Designing a minibinder against a Propionibacteriaceae phosphodiesterase

A phenylalanine stands out on one strand of this Propionibacteriaceae phosphodiesterase, an aromatic ring in a site rich in charged and polar side chains. Our 88-residue minibinder lays its fourth strand alongside that target strand, while its helix and other strands reach the surrounding surface.

The target sequence is: MSQSANFNSTLPAELVQEIQTCGFYPSLVAETVEMGLGGREVLDYLVQHEATFAGRELHRHITVLVRTSRLLVICHVDEGEGGRPEALSTVEAVALRSVDSVVVTRALSDPEKLDSLSEAWVSIVWGAARRLDLGPAACEDPTCEADHGYTGVVQPDDITVRMSSQVDGDNTRRLVAFGLRLQGAVG

The starting binder is: GDKLRLEVLKIIKPKGRDTFYADILFIQEGIEISTTINLYKNKYGDPIIRPKKPSNILFEHVRRAKPVIKEIVKKNPGNDHPIIAEID

Folding the sequences together gives this model.
Amino acid sequence: MSQSANFNSTLPAELVQEIQTCGFYPSLVAETVEMGLGGREVLDYLVQHEATFAGRELHRHITVLVRTSRLLVICHVDEGEGGRPEALSTVEAVALRSVDSVVVTRALSDPEKLDSLSEAWVSIVWGAARRLDLGPAACEDPTCEADHGYTGVVQPDDITVRMSSQVDGDNTRRLVAFGLRLQGAVG
Amino acid sequence: GDKLRLEVLKIIKPKGRDTFYADILFIQEGIEISTTINLYKNKYGDPIIRPKKPSNILFEHVRRAKPVIKEIVKKNPGNDHPIIAEID
Repeated sequence: MSQSANFNSTLPAELVQEIQTCGFYPSLVAETVEMGLGGREVLDYLVQHEATFAGRELHRHITVLVRTSRLLVICHVDEGEGGRPEALSTVEAVALRSVDSVVVTRALSDPEKLDSLSEAWVSIVWGAARRLDLGPAACEDPTCEADHGYTGVVQPDDITVRMSSQVDGDNTRRLVAFGLRLQGAVG
Repeated sequence: GDKLRLEVLKIIKPKGRDTFYADILFIQEGIEISTTINLYKNKYGDPIIRPKKPSNILFEHVRRAKPVIKEIVKKNPGNDHPIIAEID
């Protein structure tokens, strides 16, 4: 039922299914990924759907990471303000040889049980300090929306994907595996 | 119009982690949707919400209930009994 007969895609069927299951502009997400691929073969992928509180509003975001033989393709599709039908579609292609580090972090709820994975992070860093980011200062409390002013940093480009077994189930292990395979592919 | 009932069944803050989990139930017109949500801030300070088994309807409920969810989690870190609210 979720598969589209008119959805013309060269993407792996399982990736298309994950995009469709998110239910957030699936045709735009698939096109965004295809734009970044430029006809190259998908060797690995990861899909994450999340939402942020942007001031007083909730915004949905989908991130698709795709690895080819030479590239990490990073795709974002972001919901517009106020739930308006506008969307932002962003594609970045990072040469694997330009990746500075890939960090795979696991949190184990019981360190004596190696299968007790509770959370995982994959952090991917490329480029030296490439831009100045100015944004609102924030605190560590996720329920705090107090205005802390602005702060700026000069830092390399990066992305972090975080999952937890309580909400992501087996996808948390898939994230770890994706990160480890990416570590092996970067040179 | 249509009232949305929120039940926060359990709030968990793992020790040493900057994250929250909440088991929640939404009820609207007799239809129940239960989930677990994960709340944390990313490294840029953006508050992130990630529900188990996301869907458009679940996010519509979360969007509508956001102020109440935020207040409940703020006041009750580690609460293990139900907290009930009506959302208009």

All structures and outcomes here are computed from models of the interface, not measured. Each variant makes one or more replacements in the baseline, meaning the best binder so far, and is compared with it.

1. The binder's Arg17 grazes the target, Tyr21 hydrogen-bonds to target Glu119 and rests on Ser164 and Gln166, and Phe59 covers target His49, Ala51, Leu58 and Arg60. Is Arg17Lys/Tyr21Phe/Phe59Leu an improvement or a regression? A large predicted regression, with no reliable bound structure. Losing the tyrosine hydroxyl or the broad ring at position 59 could matter, but the replacements cannot be judged separately.

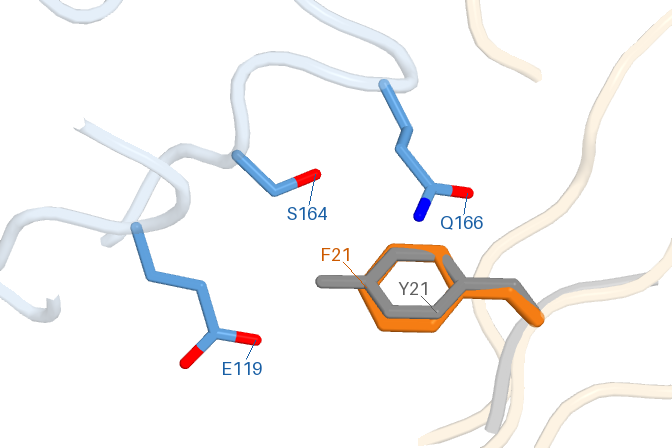
Tyr21Phe, overlaid on the baseline pose near target Glu119, Ser164 and Gln166, with the old side chain gray, the new one orange and target residues blue. Only one of the repeated predictions is pictured each time, with dashes for its possible hydrogen bonds; a bond that most other predictions lack is treated as absent in the text.

2. Gly45, in the binder's fourth strand, has no consistent contact with the target. Can we make Gly45Lys without losing binding? No, predicted binding drops sharply, and the binder's placement becomes uncertain. The contacts do not explain this, though the position may need glycine's small size or backbone freedom.

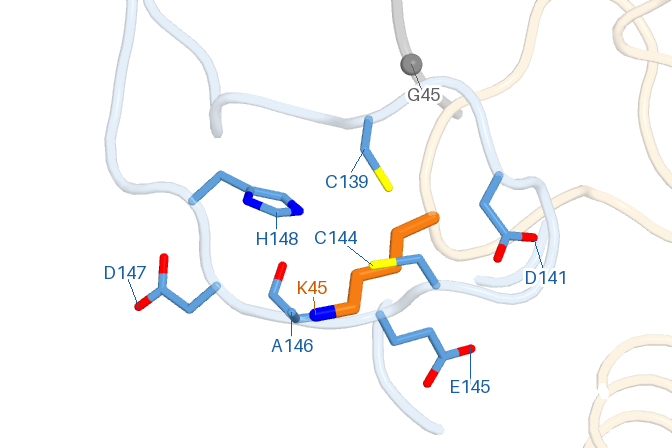
Gly45Lys, overlaid on the baseline pose near target Cys139, Asp141, Glu145 and Asp147.

3. Further along that strand, the binder's Arg50 lies against target Gln48 and Glu50 and forms a salt bridge with Asp168. Is Arg50Leu likely to hurt the interaction? Yes, it is predicted to hurt badly, and no dependable complex emerges. Leucine cannot form the salt bridge, and its hydrocarbon side chain probably suits this acidic patch poorly.

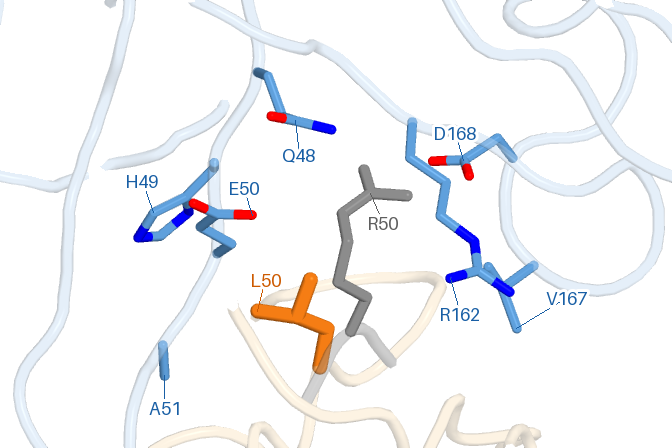
Arg50Leu, overlaid on the baseline pose near target Gln48, Glu50 and Asp168.

4. The binder's loop residue Thr19 brushes target Glu119 and Arg162, while Val73 and Lys74 in the helix make no lasting contact. Is binding lower or higher after Thr19Arg/Val73Tyr/Lys74Leu? Far lower in the prediction, with no trustworthy arrangement to inspect. The new arginine might repel target Arg162, but either helix replacement could also be responsible.

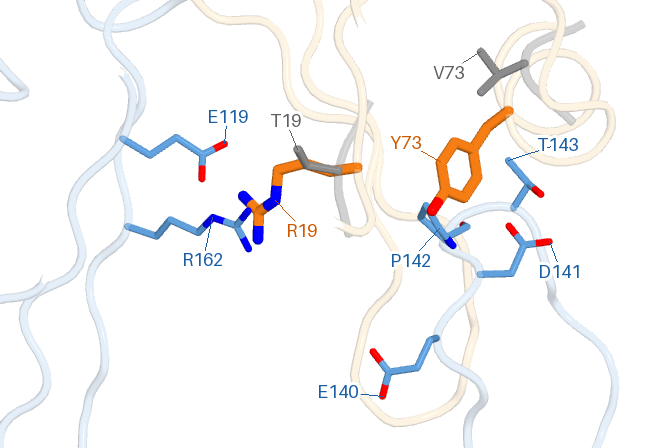
Thr19Arg and Val73Tyr, overlaid on the baseline pose with target Glu119, Arg162 and Glu140 through Thr143.

5. On the binder's helix, Lys66 leans on target Phe53 and hydrogen-bonds to the backbone of Gly55. What should we expect from Lys66Met? Expect much stronger binding, making this variant the new baseline. Met66 gives up the hydrogen bond but stays on Phe53, and the binder's Lys70 now joins it there. Methionine is flexible and uncharged, so it probably covers the ring without the cost of partly burying a charge.

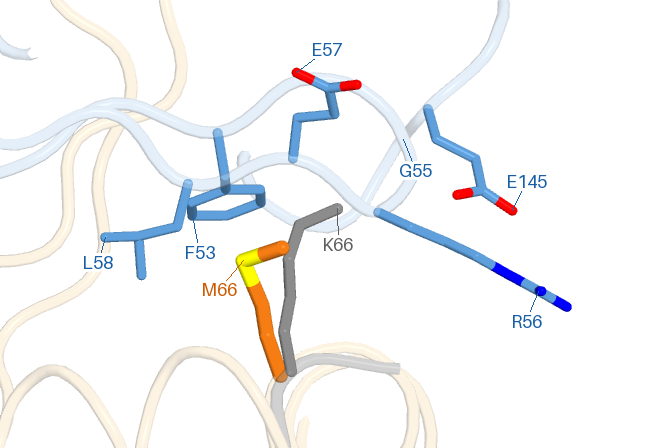
Lys66Met beside target Phe53, Gly55 and Leu58.

6. Binder Thr19 still only skims target Glu119 and Arg162. Is Thr19Ile a step forward or back? A step back in predicted binding. Isoleucine sits more fully against both residues, and binder Asn38 gains a hydrogen bond to target Ser164. However, binder Thr36 loses touch with target Val167, and binder Asn56 loses its bond to target Gly23. Those losses, or a nonpolar group pressed against charges, may outweigh the added contact.

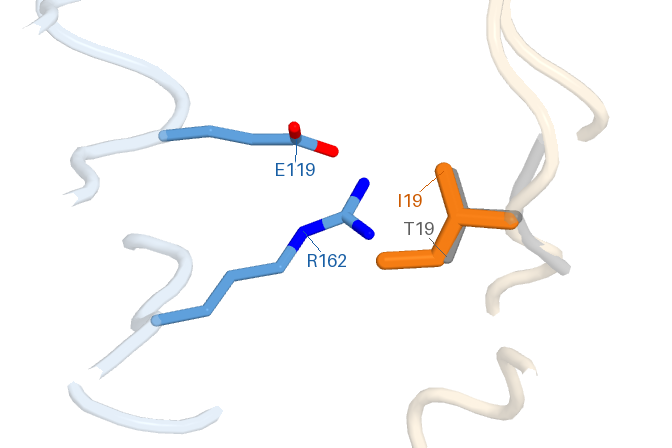
Thr19Ile with target Glu119 and Arg162.

7. Asn38, in the binder's third strand, rests against target Val167. Can we order Asn38Glu without worrying about binding? Yes, predicted binding holds steady, and the baseline stays as it is. Glu38 forms a salt bridge with target Arg162 but also approaches the negatively charged Asp168, so attraction and repulsion may roughly cancel.

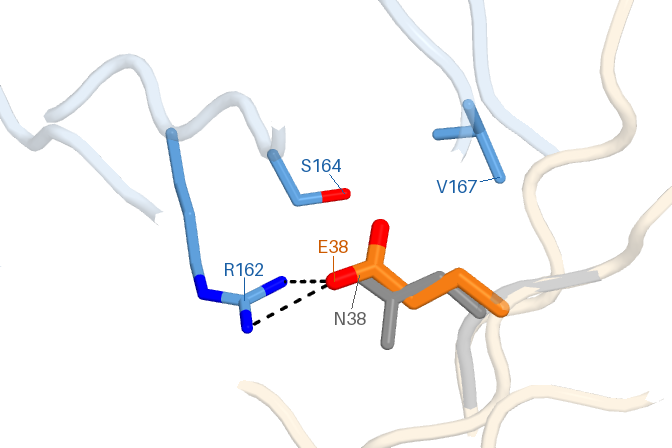
Asn38Glu near target Arg162, Ser164 and Val167.

8. The binder's helix residue Asn56 hydrogen-bonds to target Arg60 and the backbone of Gly23. Would Asn56Leu harm the interaction? Yes, modelled binding weakens. Leucine makes only glancing contact with those residues, and binder Arg63 ends up close to the similarly charged target Arg60. The likeliest cost is the hydrogen bonding that a leucine side chain cannot supply.

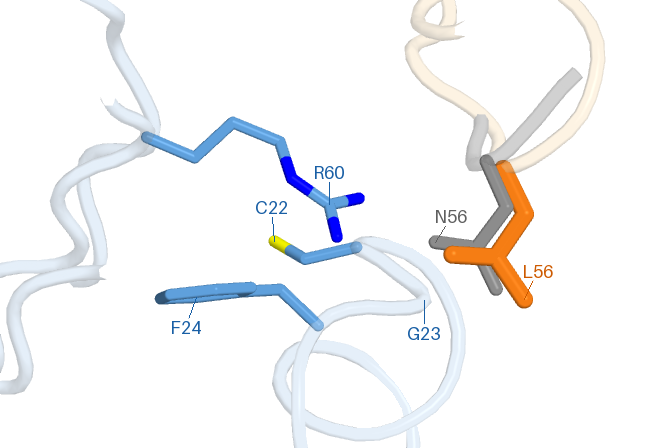
Asn56Leu beside target Cys22, Gly23, Phe24 and Arg60.

9. Binder Asp18 just reaches target Arg162, Lys43 forms a salt bridge with target Asp158, and Ile48 sits against target Glu50. Does binding fall or rise with Asp18Ala/Lys43Leu/Ile48Leu? It is predicted to fall steeply, leaving no convincing bound structure. Removing the salt bridge is a plausible cause, although this variant does not isolate it.

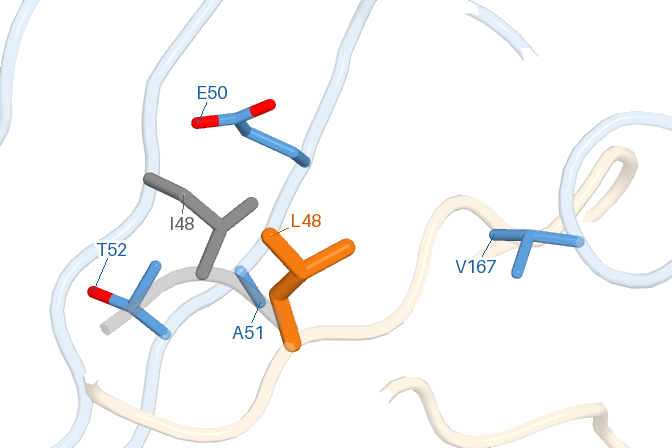
Ile48Leu with target Glu50, Ala51, Thr52 and Val167.

10. In the current baseline, the helix's Phe59 spreads over target His49, Ala51 and Arg60. What would Phe59Asp do? Expect weaker binding. Asp59 stays against Arg60 and forms a salt bridge with it, but no longer reaches His49 or Ala51. The charge pair apparently fails to repay the surface that the ring covers.

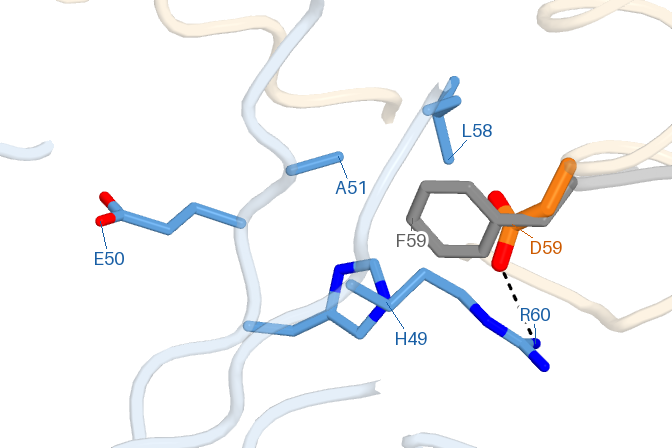
Phe59Asp near target His49, Ala51, Leu58 and Arg60.

11. Pro47, in the binder's fourth strand, touches target Phe53 and shares a backbone hydrogen bond with it. Is Pro47Asn an improvement or a regression? A predicted improvement, and it joins Met66 in the baseline. Asn47 keeps those contacts and adds a hydrogen bond to the Phe53 backbone. That bond need not be the cause, since simply removing proline may let the strand adopt a more comfortable shape.

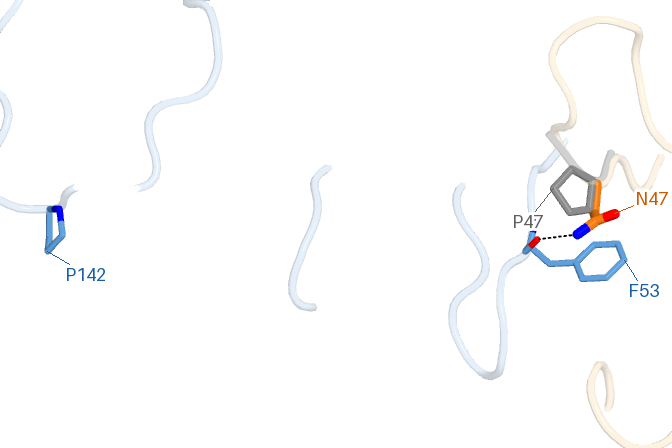
Pro47Asn with target Phe53 and Pro142.

12. Binder Tyr21 now hydrogen-bonds to target Glu119 and Ser164, Lys43 pairs with target Asp158, and Asp46 lightly meets target Thr52. Can we make Tyr21Lys/Lys43Arg/Asp46Ile and keep binding? No, computed binding is far poorer, and the binder cannot be placed reliably. Losing the tyrosine's ring and hydroxyl may contribute, but the other replacements remain suspects too.

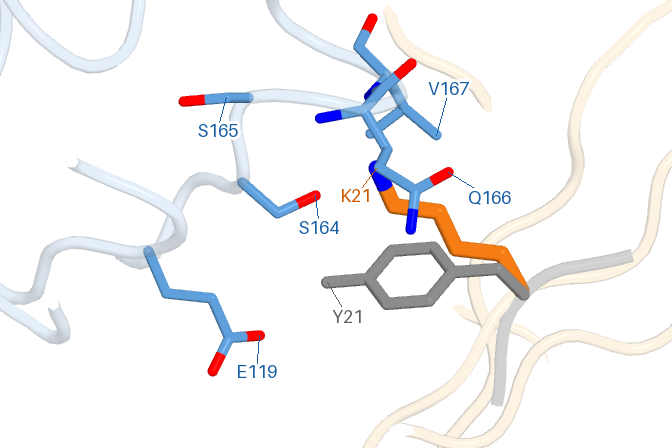
Tyr21Lys, overlaid on the baseline pose near target Glu119, Ser164 and Gln166.

13. Tyr40, in the binder's third strand, lies against target Arg162. Is Tyr40Gly likely to damage the interaction? Yes, the predicted damage is large. Gly40 has no stable contact with the target, and hydrogen bonds disappear from binder Tyr44 to target Asp158 and from the Asn47 side chain to target Phe53. Aromatic rings make good partners for arginine's flat charged group, and glycine probably both removes that support and loosens the strand.

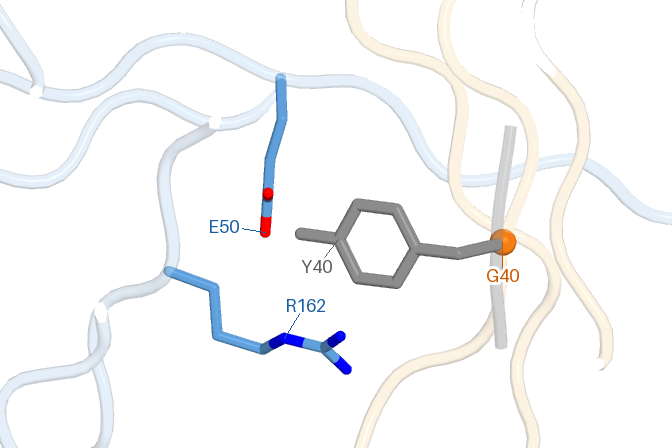
Tyr40Gly beside target Glu50 and Arg162.

14. The binder's Asn47 rests on target Phe53 and bonds to its backbone through both main chain and side chain. Is binding lower or higher after Asn47Leu? Neither, as the prediction is essentially unchanged, so Asn47 stays. Leucine keeps the backbone pairing and the contact with Phe53 but lacks the side-chain bond. This suggests that the earlier gain owes more to removing proline than to asparagine itself.

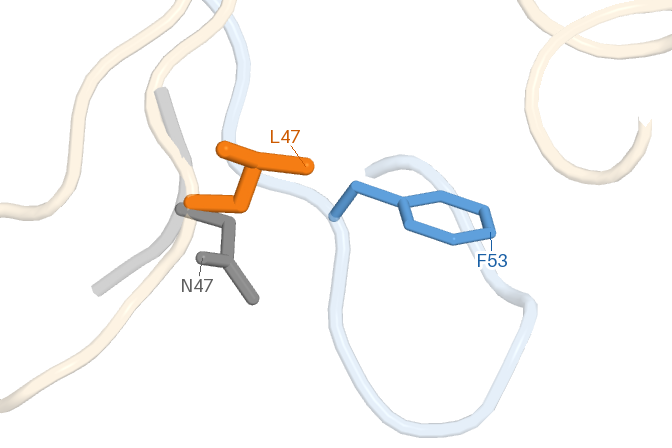
Asn47Leu next to target Phe53.

15. Binder Asn38 touches target Val167, while Ile49 pairs with the backbone of target Ala51 and rests on Ala51 and Phe53. Binder Arg50 meets target Gln48, Glu50 and Asp168. What should we expect from Asn38Glu/Ile49Val/Arg50Lys? Expect stronger binding, and all three are carried forward. Glu38 forms a salt bridge with target Arg162 and a hydrogen bond with Ser164, though it sits near Asp168. Val49 retains only the backbone pairing. Lys50 keeps the salt bridge to target Asp168, lies against Glu50 and Val167, and bonds to the backbone of Arg162. Since Asn38Glu alone is neutral on an earlier baseline, the gain may come from its companions or from the combination, perhaps with lysine easing the repulsion between the acids.

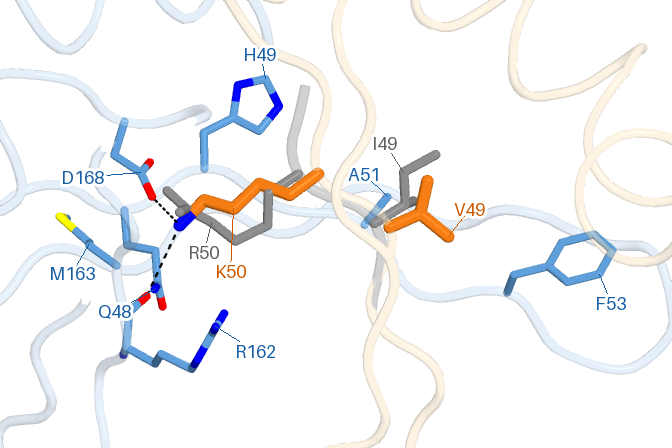
Arg50Lys and Ile49Val with target Gln48, Ala51, Phe53, Arg162 and Asp168.

The best design of the series carries Asn38Glu/Pro47Asn/Ile49Val/Arg50Lys/Lys66Met. It has a confidently modelled interface and is predicted to bind far better than the starting binder.

Its sequence is: GDKLRLEVLKIIKPKGRDTFYADILFIQEGIEISTTIELYKNKYGDNIVKPKKPSNILFEHVRRAMPVIKEIVKKNPGNDHPIIAEID

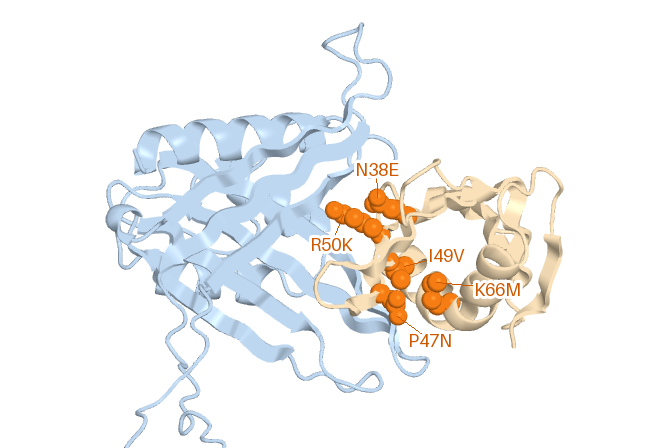
The whole final complex, with the target pale blue, the binder pale orange and side chains that differ from the start shown as orange spheres.

So what does this target want? The predictions favor a binder strand that pairs through positions 47 and 49 with the backbone of target Phe53 and Ala51, with asparagine or leucine preferred to proline at 47. They also favor nonpolar cover for the Phe53 ring, where methionine at binder position 66 gives the clearest gain from a single replacement.

Around that center, the models prefer aromatic rings at binder position 40, against target Arg162, and at 59, over target His49 and Arg60. Binder position 56 does better with a side chain that can hydrogen-bond, and 50 with a positive charge facing target Asp168. Keeping the binder's Tyr21 and Lys43 looks prudent, although they change only alongside other residues.

The predictions discourage lysine in place of binder Gly45, isoleucine at 19, leucine at 50 or 56, and stripping the ring from 40 or 59. A new salt bridge is not enough to improve predicted binding here when it sacrifices a ring's contacts or brings like charges together.